# Nanobody variants against an iron-molybdenum cofactor biosynthesis domain

The target was a bacterial protein containing a dinitrogenase iron-molybdenum cofactor biosynthesis domain, and the sequence used may represent only one domain of it. The site centred on a strand and the loop that follows it.

Target sequence: MKILITTQRDFIAQRFDLTAEVVIVTVENGEPVGKPRAIIMDRPSPEDLCNMIIEENIATVICGGIEDRHYQFLTWKKIQVIDYVIGDYESALKKAIAGKLSPGDLLPLTRSDLSL

Starting nanobody (VHH): EVQLLESGGGEVQPGGSLRLSCAASGFTFSDYIMSWYRQAPGKQREWVSTITRSGSTYYAESVKGRFTISRDNAKNTLYLQMSSLRAEDTAVYYCAKAKITYVVDIDDPEAYDYWGQGTLVTVKP

The predicted pose of the binder on its target:
Amino acid sequence: MKILITTQRDFIAQRFDLTAEVVIVTVENGEPVGKPRAIIMDRPSPEDLCNMIIEENIATVICGGIEDRHYQFLTWKKIQVIDYVIGDYESALKKAIAGKLSPGDLLPLTRSDLSL
Amino acid sequence: EVQLLESGGGEVQPGGSLRLSCAASGFTFSDYIMSWYRQAPGKQREWVSTITRSGSTYYAESVKGRFTISRDNAKNTLYLQMSSLRAEDTAVYYCAKAKITYVVDIDDPEAYDYWGQGTLVTVKP
């Protein structure tokens, strides 16, 4: 299965509609396989991003804030959306693969022990 | 016929600066995403920087704050301004034209249909 993360540098992009950079990871048997793919779009376009998500057969989207119409479109297409995640995208990916990432999660994980 | 010709490489002391140019011809330069790659002796080619047709810029972590990518669409030329050069920056630098105008997978060499011949940058020890 494939996971797409909306990114800005090393972090999850704060807004889905302003995203021009994504990372795609293939996961098999609970493990990442192959190299992550970094994809740069010419400009932010949530419509083009949604089309890419469909064309790439993404099963799970990890993102920040997302407009309701795009959220509903992706979930209508049976795509899991884990939204309002804040922090480091590599940490979010590890939690997602472990089945432990939830909408609204605040990373980084090392400081989250004190914030709970 | 598409051609990409890099220039501006040479020897430089650590901490020095160089400006690389890539003269493009044979395609509508302004329509395409352009990237710089480099290959050090004995190593695999690695991504350095990308500039989109809209002018957005992206950098490898190892060069952020030291290198600046730019383009001049009127002159069909891609640039890489390098400063604070280090020994690990020694490599042959290549410019590359993305195959698709609006998206590029920087981890897929097949995302580019044309590459320059390269220009050598040597940072003295």

Residues are numbered sequentially along each chain, not by an antibody scheme. In the starting model, the binder's CDR3 ran alongside the target strand, with binder Y102, V104 and I106 making backbone-to-backbone hydrogen bonds to target D42, I40 and A38, respectively. Binder D105 and D107 formed salt bridges with target R37 and K35, while CDR2 lay against target E21, I40 and D42.

Each candidate carried one swap made on the template, meaning the best design up to that point. Every structure, and every gain, loss or lack of change, was estimated by computation and not measured.

1. Y58V, in CDR2, was predicted to leave the stability of the complex about the same. The tyrosine had rested against target E21 and I40, whereas valine reached only I40. The ring and its contact with E21 therefore appeared dispensable, but removing them brought no advantage, and the starting design remained the template.

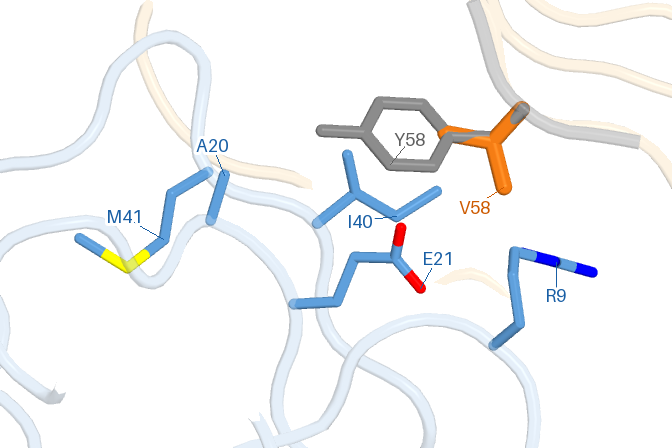
The Y58V swap, with the old side chain in gray, the new one in orange, and target R9, A20, E21, I40 and M41 in blue. Dashes in these pictures mark polar contacts in a single prediction; the description keeps to bonds found in a majority of the models.

2. S54D, also in CDR2, gave a poorer predicted binder. Serine had been hydrogen-bonded to target D42, including its backbone, and the aspartate variant could not be placed reliably on the target. Repulsion between neighbouring carboxylates may have contributed, although disturbing the serine's close fit could have been enough by itself.

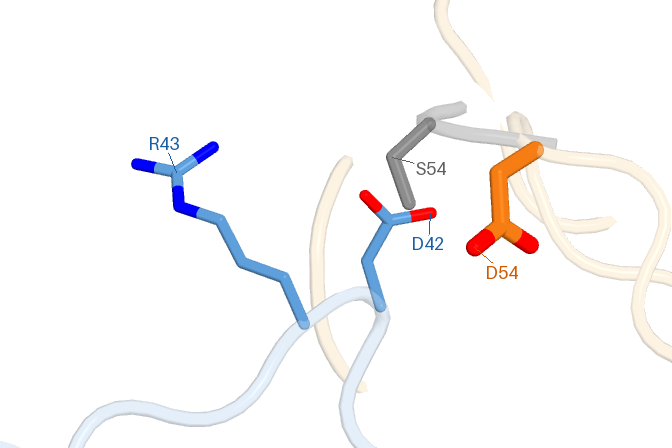
The S54D swap beside target D42 and R43.

3. D105N, in CDR3, was predicted to destabilize the complex. The aspartate had formed a salt bridge with target R37 and leaned on I39, but the variant's binding geometry was uncertain. Because asparagine is similar in size and has no charge, the result suggested that the ionic pairing with R37 mattered.

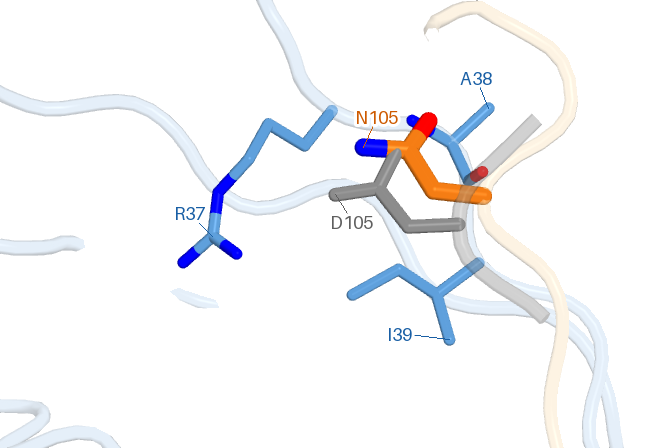
The D105N swap with target R37, A38 and I39.

4. With T52H in CDR2, the candidate was a far poorer predicted binder. Threonine had sat directly against target D42, and no dependable arrangement emerged for histidine. An imidazole ring may have been too bulky where CDR2 approached the target loop so closely.

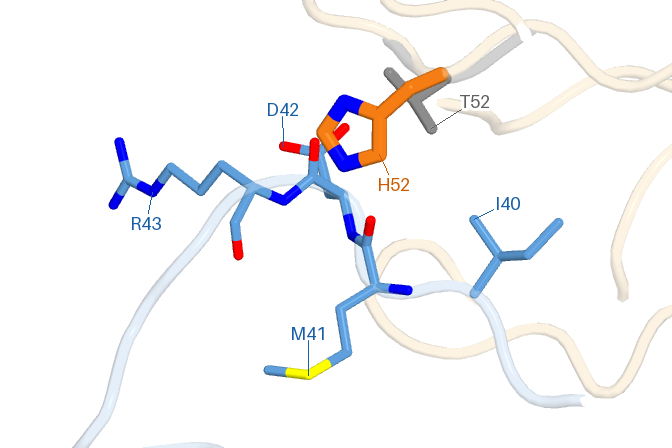
The T52H variant laid onto the template's pose, with target I40, M41, D42 and R43.

5. I33E, in CDR1, was predicted to destabilize the complex severely. Isoleucine had only grazed target I40, so lost contact alone seemed an unlikely cause. The variant had no reliable pose to inspect, but a carboxylate would plausibly be unwelcome near both the hydrophobic I40 and the acidic D42 of the target.

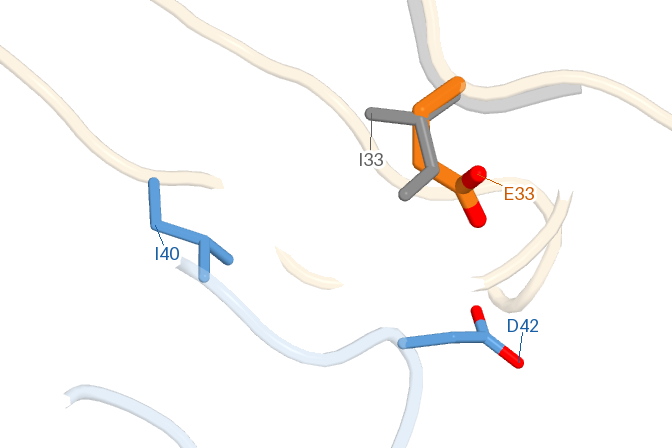
The I33E swap near target I40 and D42.

6. S54Y made neither a better nor a poorer predicted binder. In place of serine's hydrogen bonds to target D42, tyrosine lay against D42 and R43 and hydrogen-bonded to R43. Elsewhere, binder D105 gained packing against target R37, while binder R53 lost its backbone hydrogen bond to D42. The gains and losses apparently cancelled, and the template kept serine.

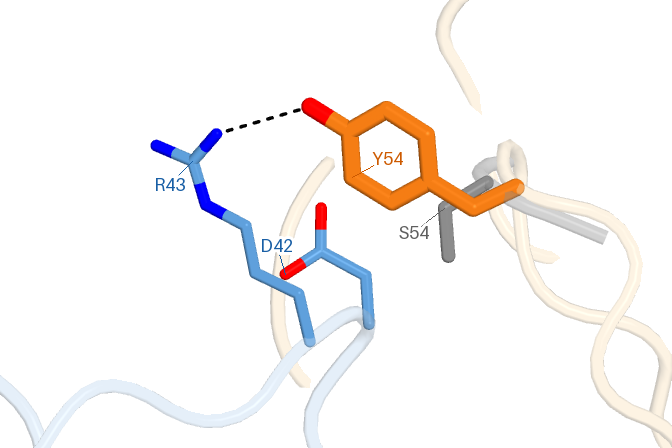
The S54Y swap beside target D42 and R43.

7. Y58L lowered the predicted stability of the complex. Tyrosine had covered target E21 and I40, whereas the leucine variant's position was too uncertain to assign contacts. Since valine had been tolerated, loss of the ring could not be the whole explanation. Leucine's different branching may have fitted less well, but the contacts did not settle this.

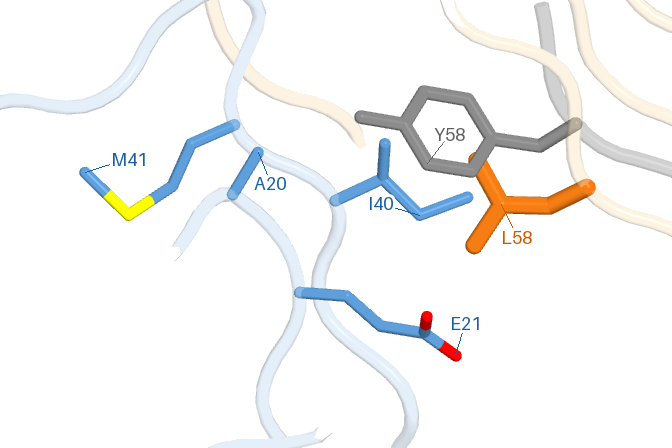
The Y58L swap with target A20, E21, I40 and M41.

8. R53Y, in CDR2, produced a much poorer predicted binder. Arginine had engaged target D42 through a salt bridge, packing and a backbone hydrogen bond. With tyrosine, modelling gave no trustworthy placement. A rigid aromatic ring may have been hard to accommodate where the flexible arginine could bend around the target loop.

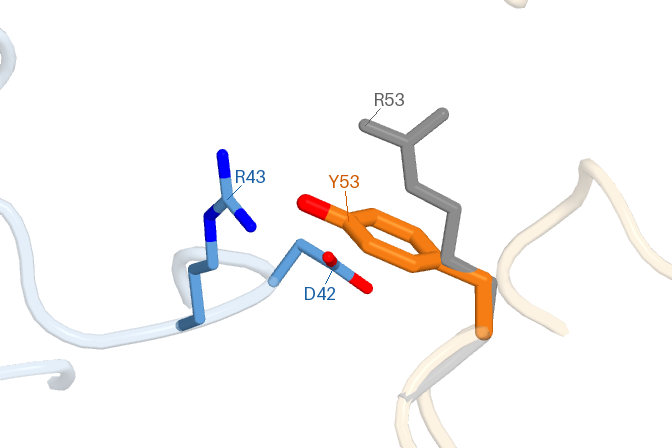
The R53Y variant overlaid on the template's pose, with target D42 and R43.

9. V103I, in CDR3, had essentially no effect on predicted stability. Valine had lightly brushed target I39, I40, M41 and M52, and the longer isoleucine made firmer contact with I39, M41 and M52. A little more aliphatic bulk on this hydrophobic patch was apparently too little to matter, and the swap was not kept.

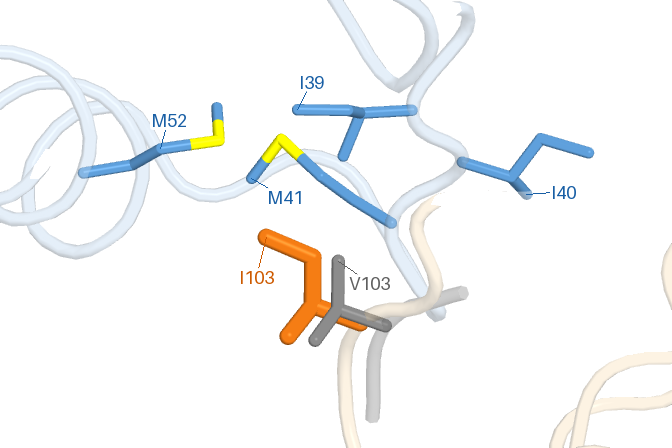
The V103I swap among target I39, I40, M41 and M52.

10. For V104F, the next position in CDR3, the prediction was a strongly destabilized complex. Valine's backbone had paired with that of target I40, and the phenylalanine variant found no well-defined binding mode. Beta-branched residues favor an extended backbone, so the swap may have weakened that preference, or the large ring may have kept the two strands apart.

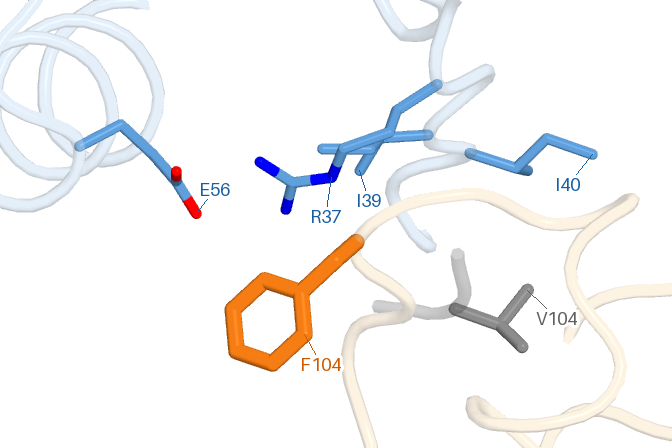
The V104F variant laid onto the template's pose, with target R37, I39, I40 and E56.

11. The S54N candidate was a poorer predicted binder. Asparagine only skimmed target D42 and R43, without the hydrogen bonds that serine had made to D42. As this neutral residue also fared badly, charge alone was unlikely to explain S54D. The position seemed to need either serine's bonds or replacement contacts such as those tyrosine had supplied.

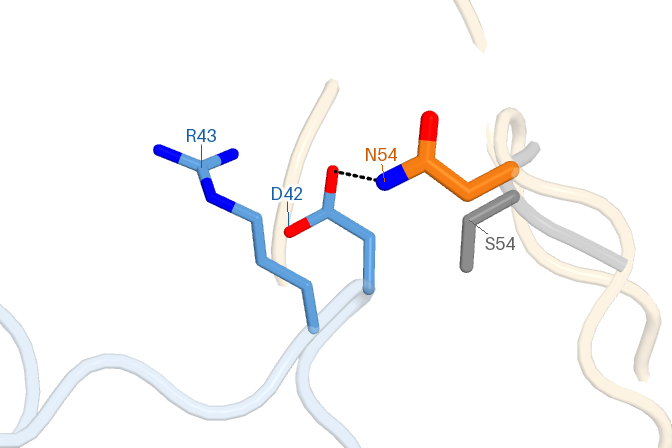
The S54N swap next to target D42 and R43.

12. Y102N, in CDR3, was predicted to stabilize the complex greatly, and this candidate became the template. Asparagine kept the backbone pairing with target D42 that tyrosine had made. Binder I33 gained contact with D42, while binder S54 lost the hydrogen bond from its own backbone to that residue. These modest shifts did not explain so large an effect, though a smaller, polar side chain may have let the binder's loops settle more comfortably around D42.

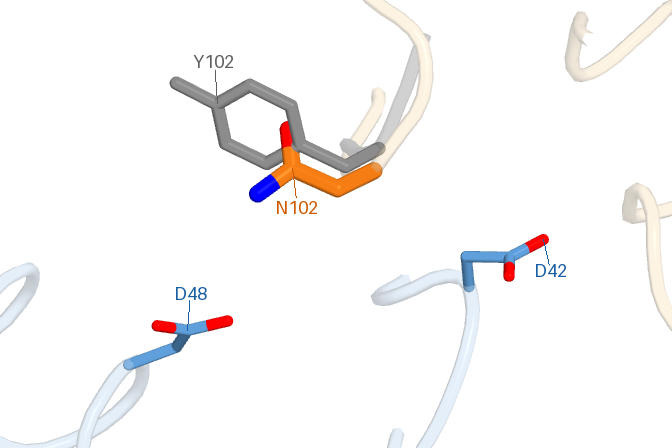
The Y102N swap with target D42 and D48.

13. Adding R53S gave a better predicted binder, making Y102N+R53S the template. Serine gave up arginine's salt bridge and packing with target D42, but kept the backbone hydrogen bond and added hydrogen bonds to D42 and R43. Binder S54 lost its bond to the D42 backbone. A small hydroxyl can serve both an acid and a base, and it avoided placing a positive charge near target R43. Together with R53Y on the earlier template, this suggested that a compact polar residue fitted best.

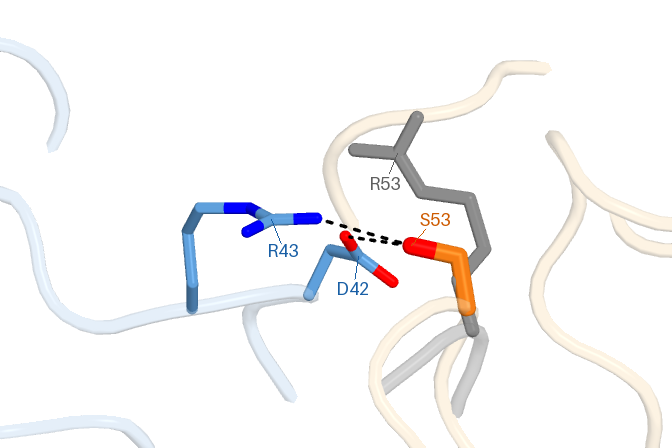
The R53S swap beside target D42 and R43.

14. D108N, in CDR3, was neutral for predicted binding, and the template stood. Neither aspartate nor asparagine made lasting contact with the target. The same chemical change had been costly at binder D105, which suggested that the value of that charge came from its specific partner more than from the loop's overall acidity.

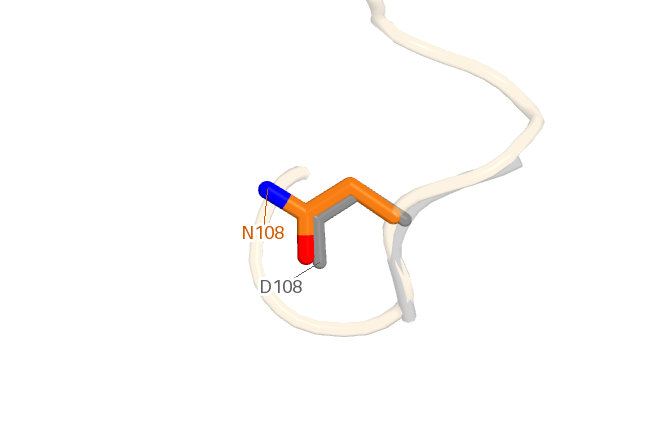
The D108N swap, with no target residue close enough to be drawn.

15. V103Y was predicted to stabilize the complex and was carried forward, giving the template Y102N+R53S+V103Y. In the preceding template, valine had packed only against target M41. Tyrosine spread across I39, M41 and M52 and hydrogen-bonded to E55 on the target helix. Binder N102 also gained packing with target D48, as did binder D105 with target R37. Isoleucine had earlier reached the same hydrophobic residues without benefit, so the broader ring and its polar tip probably made the difference.

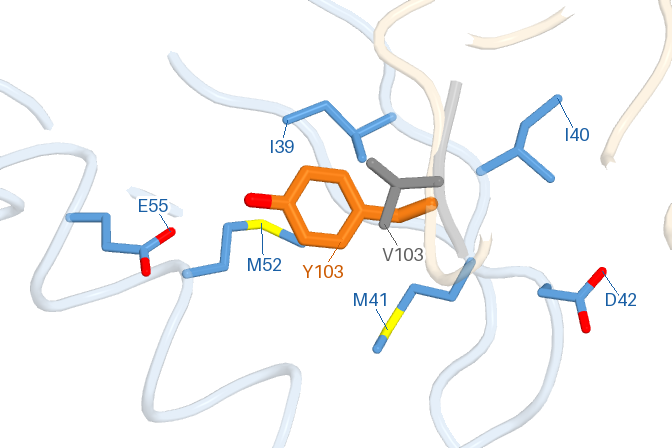
The V103Y swap with target I39, I40, M41, D42, M52 and E55.

16. Y103D turned that template into a far poorer predicted binder and was dropped. Aspartate still touched target I39 and M41 but lost M52 and the hydrogen bond to E55. Binder S53 also lost its bond to target R43, and binder N102 its contact with target D48. A short, charged side chain was probably costly to bury on a hydrophobic patch bordered by the acidic E55.

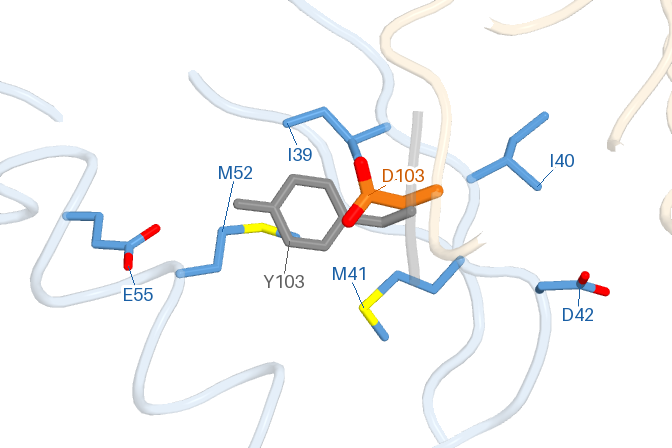
The Y103D swap with target I39, I40, M41, D42, M52 and E55.

17. D107L, in CDR3, left predicted binding about level and was not adopted. Aspartate had formed a salt bridge with target K35, rested on R37 and hydrogen-bonded to the A38 backbone, whereas leucine simply lay against A38. Binder T50 lost contact with target I40, and binder K64 no longer sat near the like-charged target R9. New packing and reduced repulsion may have offset the losses, or the K35 salt bridge may have contributed little.

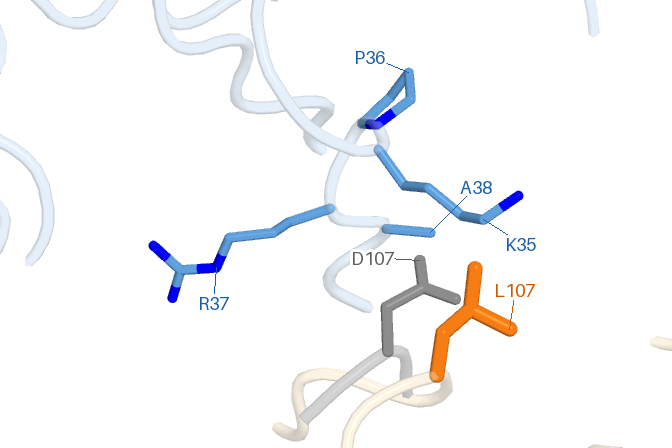
The D107L swap with target K35, P36, R37 and A38.

The best design overall was candidate 15, Y102N+R53S+V103Y. It was a far better predicted binder than the starting nanobody, and its interface was modelled with confidence.

Final sequence: EVQLLESGGGEVQPGGSLRLSCAASGFTFSDYIMSWYRQAPGKQREWVSTITSSGSTYYAESVKGRFTISRDNAKNTLYLQMSSLRAEDTAVYYCAKAKITNYVDIDDPEAYDYWGQGTLVTVKP

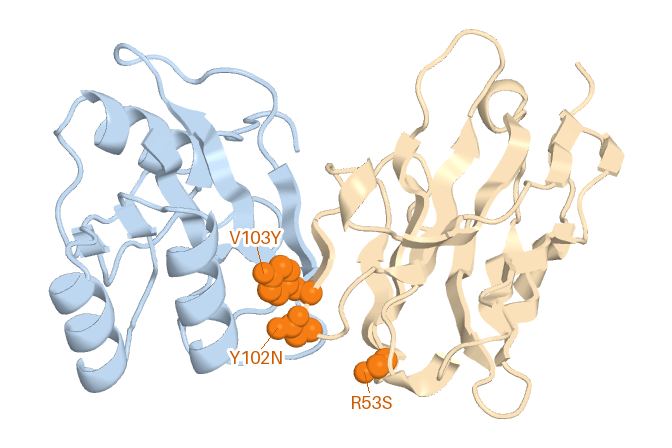
The whole final complex, with the target in pale blue, the binder in pale orange, and the side chains that differ from the start as orange spheres.

For this target, the predictions favored an extended CDR3 whose backbone paired with target A38, I40 and D42, while CDR1 and CDR2 closed around D42. Within CDR3, they preferred asparagine over tyrosine at 102, and a tyrosine at 103 that covered target I39, M41 and M52 and reached E55. They also favored keeping a compact valine at binder 104 and a negative charge at 105, opposite target R37. Around the target loop, the preferred binder residues were a hydrophobic isoleucine at 33 and small hydroxyl side chains at 52, 53 and 54, although tyrosine served equally well at 54.

There was some freedom at binder 107 and 108, where the tested swaps removed a charge at no predicted cost, and at 58, which accepted valine but not leucine. The predictions argued against rings at binder 52, 53 and 104, acids at 33, 54 and 103, and asparagine at 54 or 105.